# Mutating a minibinder against GrpE

The target is the nucleotide exchange factor GrpE from Limosilactobacillus.

Target sequence: MAEEKKAKQAAAQQTTKAAADSTKKPAADDKVALLTKQVAELKDQLAKKDDQYLRAEAEIQNMTNHFKKERSDLLKYEGQDLIKEILPVLDNLKRALSIKVEDDQGKQLHDGIQMVHDHLEKALASHGVSEIAALNKPFDPTVHQAVSTTAATGDQKPDTVVQVYQAGYQLKDRVLRPAMVVVAQ

Starting binder sequence: SERRRELERIYELFFEDALYLGRLADRAGPEMREILIEAIAELFMFLYDLGELIGIDAERAFEDADLPPSAQEAYEEFRRRLRRRRAAR

Predicted starting complex, target first:
């Protein structure tokens, strides 16, 4: 008895709600349509602002990459001139090391000179400067300059560097000065 | 900046190397000594140009230092070269 009466009241309420929904739906649809349009407009504005933000980020990234590249090129240029000034010092230290010494004092002088030469070369290497490979390598006119030729002897192949007259150096991929070499014929 | 501090470390290291080469040259025979004096003079020119880049008065530093005799001779050669460089401008 109580359950059947409760079911009837629920059915009547459901019917009344359905009728009210039918009669009020045009006015409620007008407010829903307005709010739906406002939501769509706000979503469109958000999408446009997101697009503007992404474009601005890309522009900032492009400008940042450009400034980094420009600064890097400037440092490379300034350092090159200064690096070229130390190369004669290395040449003279190598010349001093070529002087024959036979006693303990002379050997100590050579060790000291060698230590300074190695200090200078290490400082240059930390800045991307390296000696051009030459001795016992094929002659390469992009990094070597032949100052004379000699007859190949023993196992030497033609067009091989057999003596380095003056060391060559490069800064990364740029030749600062070529190696001055003697080439076998 | 980091670059400036690195250049200052190089300046200090090479300055000490110039003094050390002077002491070695003082003990060397004539041929080796002459070659080392040339190397020291060239190193003084490098230190002068590096000093201009990083704001160090290298000429004053050379004059204030207690230069070994061979380094003092190299300093006088450096001064002659610097005067010639300035006159060529």
């Amino acid at each position: 008895m109580a359950e059947e009466k409760k079911a009837k009241q629920a059915a009547a309420q459901q019917t009344t709600k359905a009728a009210a929904d039918s009669t009020k739906k045009p006015a409620a649809d007008d407010k829903v349509a307005l709010l739906t349009k406002q939501v769509a407009e706000l979503k469109d504005q958000l999408a446009k602002k997101d697009d503007q933000y992404l474009r601005a980020e890309a522009e900032i990234q492009n400008m940042t990459n450009h400034f980094k590249k420009e600064r890097s090129d400037l440092l490379k240029y300034e350092g090159q001139d200064l690096i070229k000034e130390i190369l004669p010092v290395l040449d003279n230290l190598k010349r001093a090391l070529s002087i024959k010494v036979e006693d303990d004092q002379g050997k100590q002088l050579h060790d000291g000179i060698q230590m300074v030469h190695d200090h200078l070369e290490k400082a240059l290497a930390s800045h991307g400067v390296s000696e051009i490979a030459a001795l016992n390598k094929p002659f390469d006119p992009t990094v070597h300059q032949a100052v004379s030729t000699t007859a190949a002897t023993g196992d030497q192949k033609p067009d091989t560097v057999v003596q380095v007259y003056q060391a060559g150096y490069q800064l990364k991929d740029r030749v600062l000065r070529p190696a001055m070499v003697v080439v076998a014929q | 900046s980091e670059r400036r501090r690195e250049l200052e470390r190089i300046y200090e290291l090479f300055f000490e190397d110039a003094l050390y080469l002077g002491r070695l040259a003082d003990r060397a025979g004539p041929e080796m000594r002459e070659i080392l004096i040339e190397a020291i003079a060239e190193l003084f020119m490098f230190l002068y140009d590096l000093g201009e880049l990083i704001g160090i008065d290298a000429e004053r530093a050379f004059e204030d230092a207690d230069l070994p005799p061979s380094a003092q001779e190299a300093y006088e050669e450096f001064r002659r070269r610097l005067r010639r460089r300035r006159a060529a401008r």

All structures and effects on binding described here are computed, and none has been checked by experiment.

## 1. E38R+L50H

On the binder's second helix, Glu38 grazes target Asn92, and Leu50 rests against target Leu82. What happens when they become arginine and histidine?

The predicted effect is negative, so the starting design remains the parent. Arg38 sits near target Arg95, while His50 still meets Leu82. Repulsion between the arginines and a more polar partner for the leucine could each contribute.

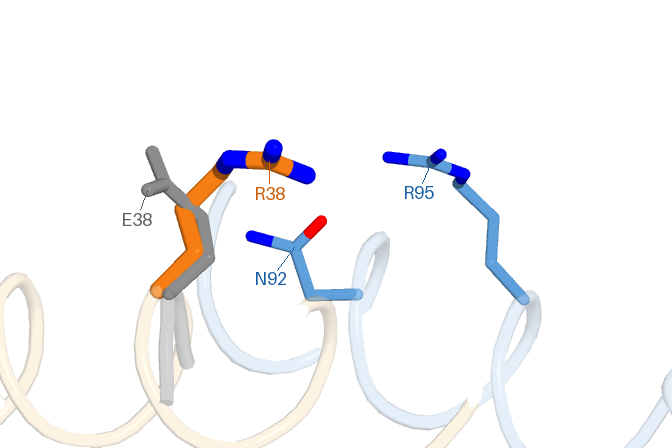
E38R near target Asn92 and Arg95, with the old side chain in gray, the new one in orange and target residues in blue. In every panel, a dashed line is a polar contact in that particular model; only those that persist from model to model count as bonds in the text.

## 2. F14M+R27L

On the binder's first helix, Phe14 contacts target Ile86, Leu120 and Ala123, and Arg27 lies against target Leu109. How do methionine and leucine compare?

The pair is predicted to be advantageous, and this design becomes the parent. Met14 keeps Ile86 and Leu120 but gives up Ala123; Leu27 only brushes target Gln105 and Leu109. Flexible methionine may fit the hydrophobic patch more comfortably than a rigid ring, though neither mutation can be credited separately.

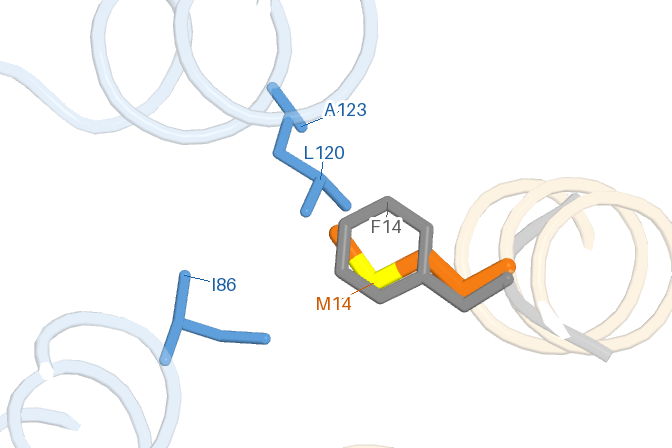
F14M with target Ile86, Leu120 and Ala123.

## 3. L7F+A39P

Binder Leu7 makes marginal contact with target His127, as does Ala39, in the second helix, with target Val89, Asn92 and Leu93. What do phenylalanine and proline do here?

They are computed to be strongly unfavorable, and the parent stays. The binder can no longer be placed reliably on GrpE. Proline lacks the backbone amide hydrogen that a helix uses for hydrogen bonding, so distortion of the second helix is plausible, although Phe7 may share the blame.

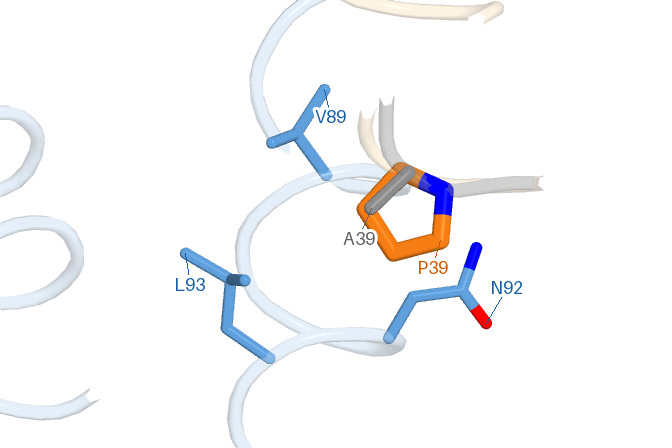
A39P laid onto the parent's pose, beside target Val89, Asn92 and Leu93.

## 4. L36I+E42L

In the second helix, binder Leu36 contacts target Ala96 and Ile113, while Glu42 lies against target Pro88 and hydrogen-bonds to Asn92. Does this pair of mutations help or hurt?

It is expected to hurt and is not kept. Ile36 retains Ile113 but loses Ala96, and Leu42 retains Pro88 but cannot form the hydrogen bond. Either loss could account for the result.

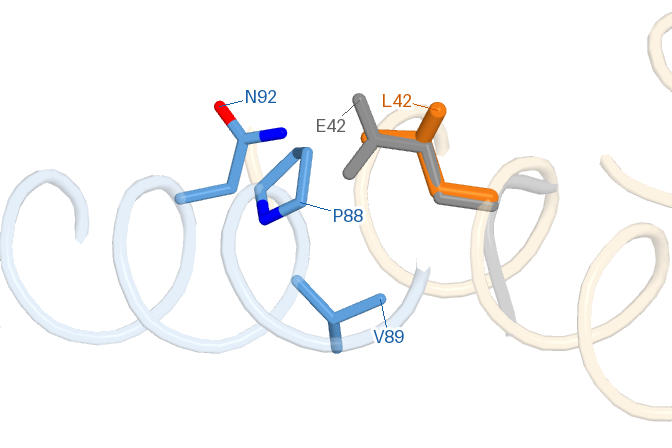
E42L with target Pro88, Val89 and Asn92.

## 5. E42Q

What if binder Glu42, the partner of target Pro88 and Asn92, changes alone to glutamine, which is similar in shape but uncharged?

The mutation is predicted to be tolerated, with no clear gain, so the parent keeps glutamate. Gln42 preserves both the Pro88 contact and the hydrogen bond to Asn92. This suggests that the negative charge is dispensable when those interactions survive.

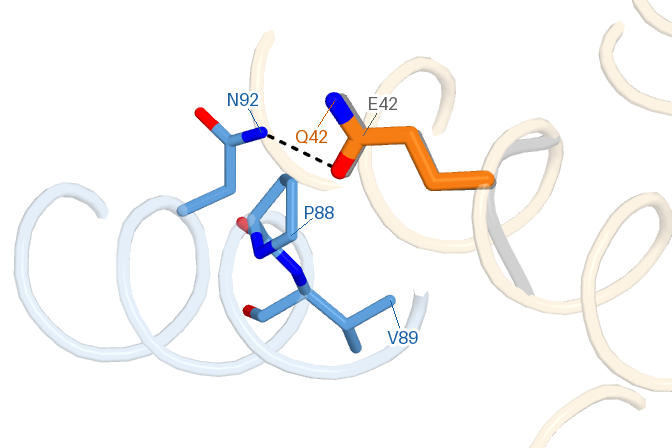
E42Q with target Pro88, Val89 and Asn92.

## 6. R3S+F46W

Near the binder's N-terminus, Arg3 just reaches target His127. Phe46, in the second helix, covers target Leu82 and Ile86. What follows from shrinking the first and enlarging the second?

The predicted effect is strongly negative, and both mutations are dropped. Ser3 has no lasting contact with GrpE. Trp46 touches target Leu82, Glu85 and Ile86 and hydrogen-bonds to the Leu82 backbone. Elsewhere, binder Leu13 and Met14 gain target His119, Leu53 gains target Leu75, and Asp49 loses its packing against Glu85. The added contacts do not explain the decline, though the larger ring may force a less suitable fit.

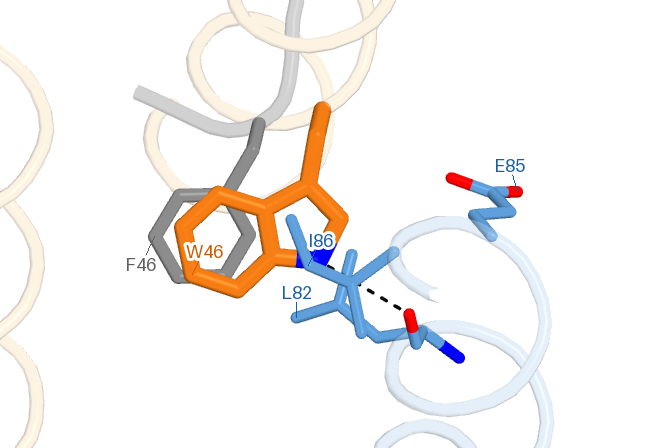
F46W with target Leu82, Glu85 and Ile86.

## 7. L53E

Binder Leu53, late in the second helix, skims target Glu78 and Leu82. How does a glutamate fare in its place?

It is predicted to be helpful and joins the parent. Glu53 lies near target Glu78, a pairing of like charges that cannot explain the gain. A polar residue may simply suit this peripheral position better than a little-used hydrophobic one.

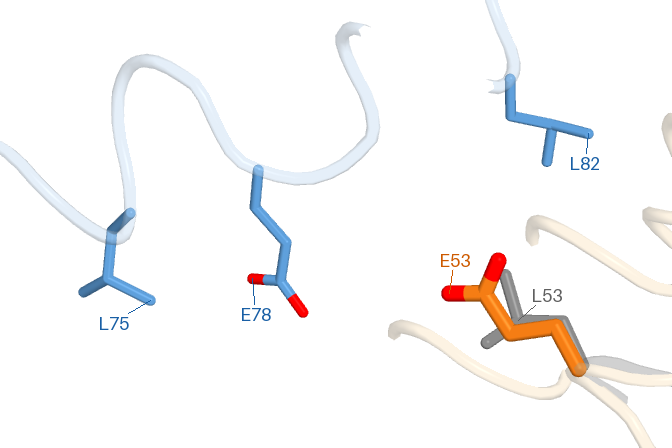
L53E with target Leu75, Glu78 and Leu82.

## 8. L21D+E42P

Leu21, in the binder's first helix, sits against target Leu93 and Val116, and Glu42 engages target Pro88 and Asn92. What is the effect of aspartate and proline at these sites?

The combination is predicted to be severely damaging and is discarded. No dependable binding arrangement emerges. Asp21 would bring a charge into a hydrophobic patch, while Pro42 would remove a hydrogen bond to the target and strain its helix; either might be enough.

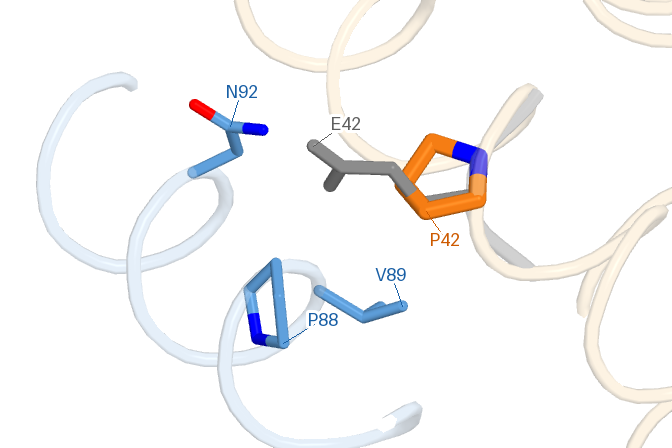
E42P laid onto the parent's pose, beside target Pro88, Val89 and Asn92.

## 9. L21M+A39M

Suppose methionine replaces both binder Leu21, which contacts target Leu93 and Val116, and Ala39, which lightly touches target Val89, Asn92 and Leu93. How does the design respond?

The change is computed to be highly unfavorable, leaving the parent as it is. The binder's position becomes uncertain. Both sites remain nonpolar, so shape is the likelier problem: there may be little room beyond alanine at position 39, or Met21 may fit less snugly than leucine.

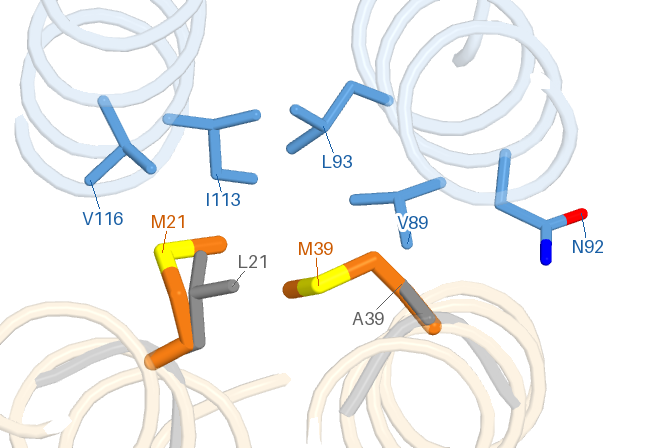
L21M+A39M with target Val89, Asn92, Leu93, Ile113 and Val116.

## 10. E31L+M45K

Along the second helix, binder Glu31 leans on target Ile99, and Met45 has a glancing contact with target Glu85. What do leucine and lysine bring?

They are expected to hurt substantially, and neither is retained. Leu31 still meets Ile99, and Lys45 forms a salt bridge with Glu85. These apparently suitable contacts leave the outcome unexplained, and show that a new salt bridge does not guarantee better predicted binding.

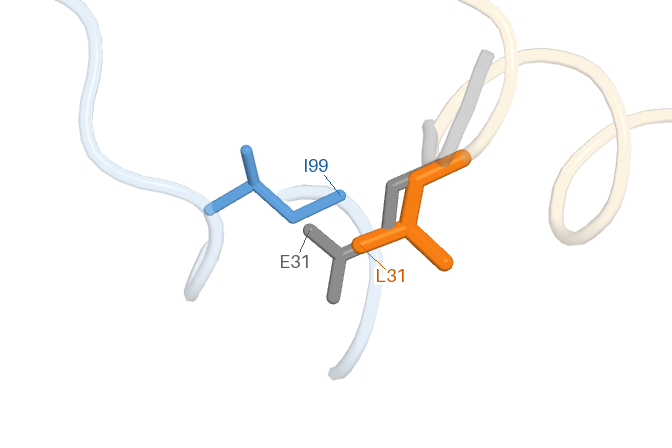
E31L with target Ile99.

## 11. M32I+F46V

Early in the second helix, binder Met32 spans target Ile99, Leu109 and Ile113. In the current parent, Phe46 contacts target Leu82, Glu85 and Ile86. What happens with shorter, beta-branched side chains?

The predicted effect is negative, so the parent stands. Ile32 loses Ile113 and Val46 loses Leu82, although binder Ala28 picks up Leu109. The replacements probably lack the reach to cover their hydrophobic patches, and beta branching also tends to disfavor helices.

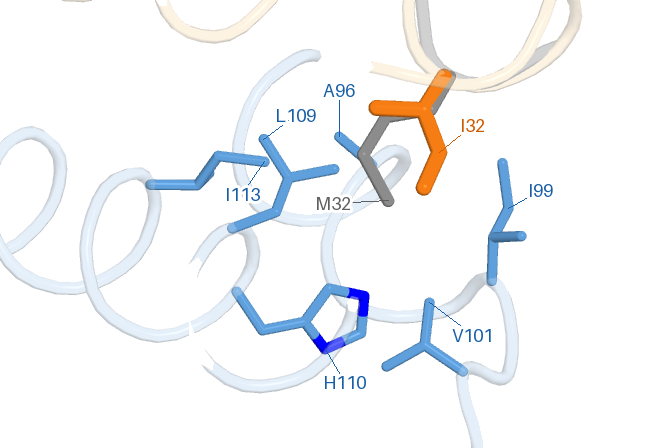
M32I with target Ala96, Ile99, Val101, Leu109, His110 and Ile113.

## 12. L36M+L50F

Binder Leu36 touches target Ala96 and Ile113, and Leu50 touches target Leu82. How do two other hydrophobic residues perform?

This pair is predicted to be very harmful and is set aside. Met36 keeps only Ile113, while Phe50 stays on Leu82. Binder Ile10 also loses target His127, and Met32 loses Ile113. Such scattered losses suggest that the new shapes alter how the whole binder sits.

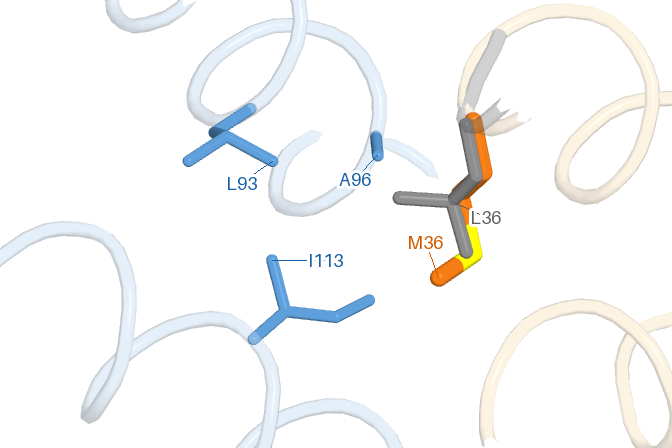
L36M with target Leu93, Ala96 and Ile113.

## 13. D17I+I35T

In the binder's first helix, Asp17 contacts target Val116 and hydrogen-bonds to His119. In the second, Ile35 lies across target Asn92, Arg95 and Ala96. What comes of making the former nonpolar and the latter polar?

The result is computed to be strongly unfavorable, and the parent is unchanged. The modeled complex is too uncertain to assign contacts. Isoleucine cannot supply the hydrogen bond and threonine offers less nonpolar surface, so both mutations may weaken the interface.

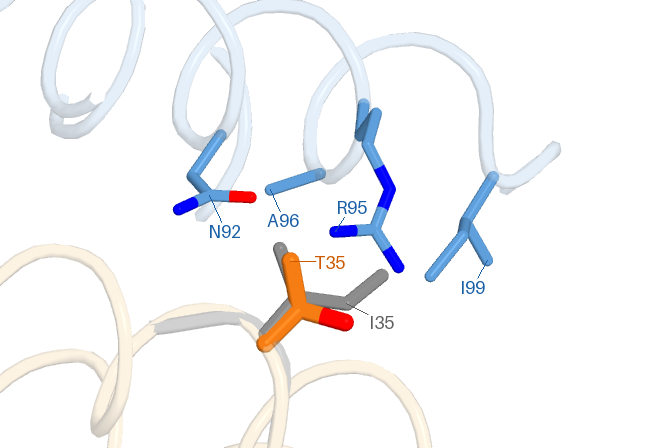
I35T laid onto the parent's pose, beside target Asn92, Arg95, Ala96 and Ile99.

## 14. E42V+F46Q

Binder Glu42 meets target Pro88 and Asn92, and one turn along, Phe46 meets target Leu82, Glu85 and Ile86. What if they become valine and glutamine?

The mutations are predicted to be highly damaging and are not carried forward. The binder finds no well-defined placement. Reversing the polar and nonpolar character of these sites probably mismatches both: valine offers Asn92 no side-chain hydrogen bond, and glutamine covers Leu82 and Ile86 poorly.

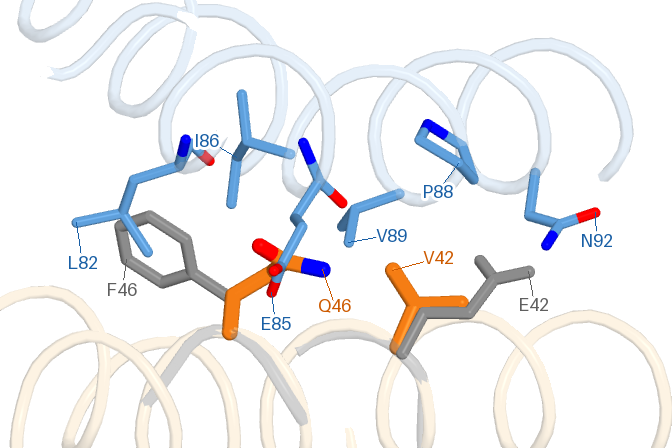
E42V+F46Q laid onto the parent's pose, beside target Leu82, Glu85, Ile86, Pro88, Val89 and Asn92.

## 15. L24V+L27W

In the first helix, binder Leu24 nestles against target Leu109, Gly112 and Ile113. In this parent, Leu27 makes a backbone hydrogen bond with target Gln105. How does a smaller residue at 24 combine with a larger one at 27?

A large negative effect is predicted, so both leucines stay. Val24 loses Gly112, Trp27 merely grazes Gln105 and Leu109 without the hydrogen bond, and binder Leu50 loses target Leu82. Valine may be too short to fill the space over the glycine, while tryptophan adds bulk with little contact.

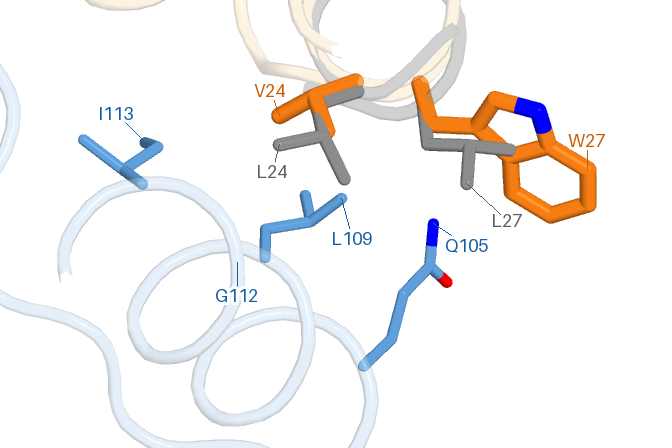
L24V+L27W with target Gln105, Leu109, Gly112 and Ile113.

## 16. I10D+L13E

Also in the first helix, binder Ile10 rests on target His127, and Leu13 brushes target His119. What happens when both become acidic?

The pair is expected to help, and this design is the new parent. Asp10 hydrogen-bonds to His127 and Glu13 to His119, while binder Leu43 gains a contact with target Val89. Carboxylates can accept hydrogen bonds from histidine, which plausibly makes them better partners here, although their separate contributions are unknown.

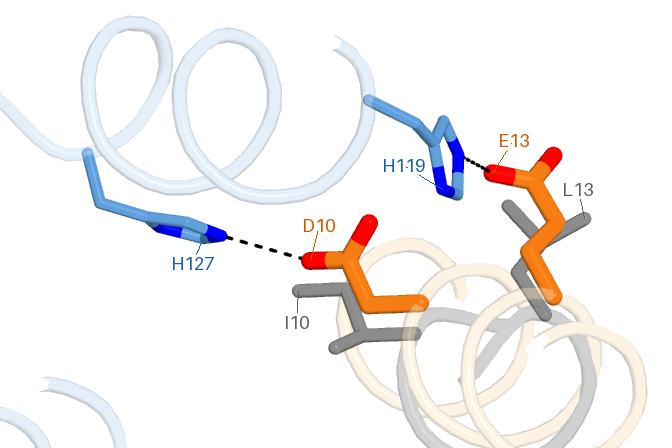
I10D+L13E with target His119 and His127.

## 17. Y20H

Tyr20, in the binder's first helix, lies over target Gly112, Met115 and Val116. What difference does histidine's smaller ring make?

It is predicted to be harmless but no improvement, so tyrosine remains. His20 keeps only Val116, which suggests that the contacts with Gly112 and Met115 add little from this position.

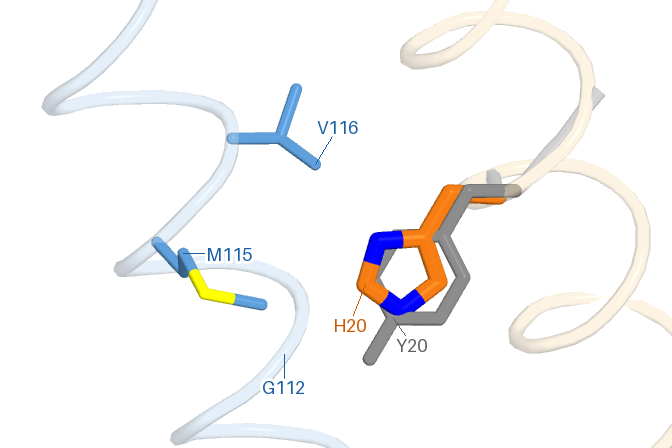
Y20H with target Gly112, Met115 and Val116.

## 18. L21Y+D49E

Binder Leu21 contacts target Leu93 and Val116, while Asp49, in the second helix, touches the similarly charged target Glu85. What is the effect of enlarging both?

The change is computed to be very unfavorable, and the parent is retained. No trustworthy placement of the binder results. Tyrosine may be too bulky or polar for the leucine's site, and Glu49 keeps a negative charge that could repel Glu85.

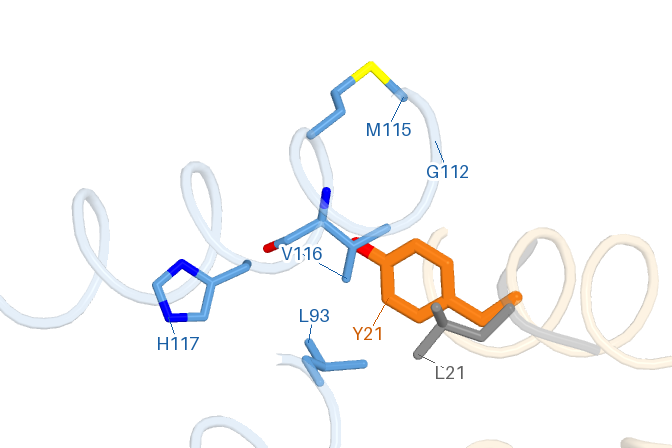
L21Y laid onto the parent's pose, beside target Leu93, Gly112, Met115, Val116 and His117.

## The best design and what GrpE favors

The best design carries I10D+L13E+F14M+R27L+L53E, accumulated from designs 2, 7 and 16. Together, these mutations are predicted to be strongly advantageous over the start, and the interface is modeled with confidence.

Final binder sequence: SERRRELERDYEEMFEDALYLGRLADLAGPEMREILIEAIAELFMFLYDLGEEIGIDAERAFEDADLPPSAQEAYEEFRRRLRRRRAAR

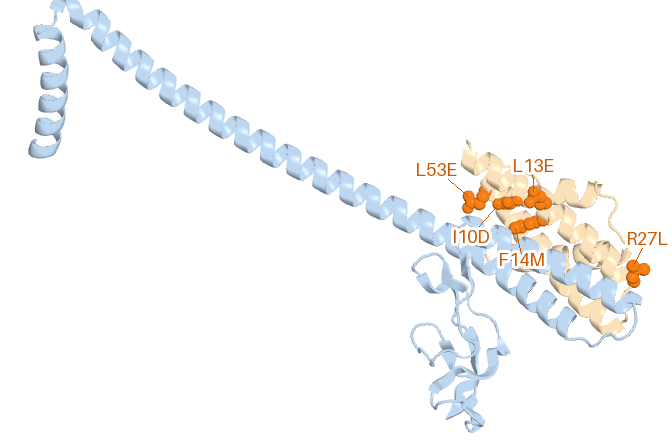
The final complex, with GrpE in pale blue, the binder in pale orange and side chains that differ from the start as orange spheres.

The predictions favor a closely fitted hydrophobic face built from two binder helices. On the first, Met14 meets target Leu120, Leu21 meets Leu93 and Val116, and Leu24 covers Leu109, Gly112 and Ile113. On the second, Met32, Ile35 and Leu36 cover the target around Ala96, Ile99 and Ile113, while Leu43, Phe46 and Leu50 cover Val89, Ile86 and Leu82. Leucine at binder positions 21, 36 and 50, alanine at 39 and phenylalanine at 46 appear preferable to the alternatives tried, though all of those come in paired mutations.

Around this face, the predictions favor hydrogen-bonding side chains: binder Asp10 for target His127, Glu13 and Asp17 for target His119, and glutamate or glutamine at 42 for target Asn92. Binder position 20 accepts tyrosine or histidine, and 53 favors glutamate over leucine. Arg85, in the binder's fourth helix, forms a salt bridge with target Glu85 in the final model, but charge pairing alone is a poor guide to these outcomes.

The predictions argue against proline within the second helix, charged or polar residues facing the hydrophobic patches, large size changes at closely packed positions, and nonpolar replacements that remove the hydrogen bonds to target Asn92 and His119.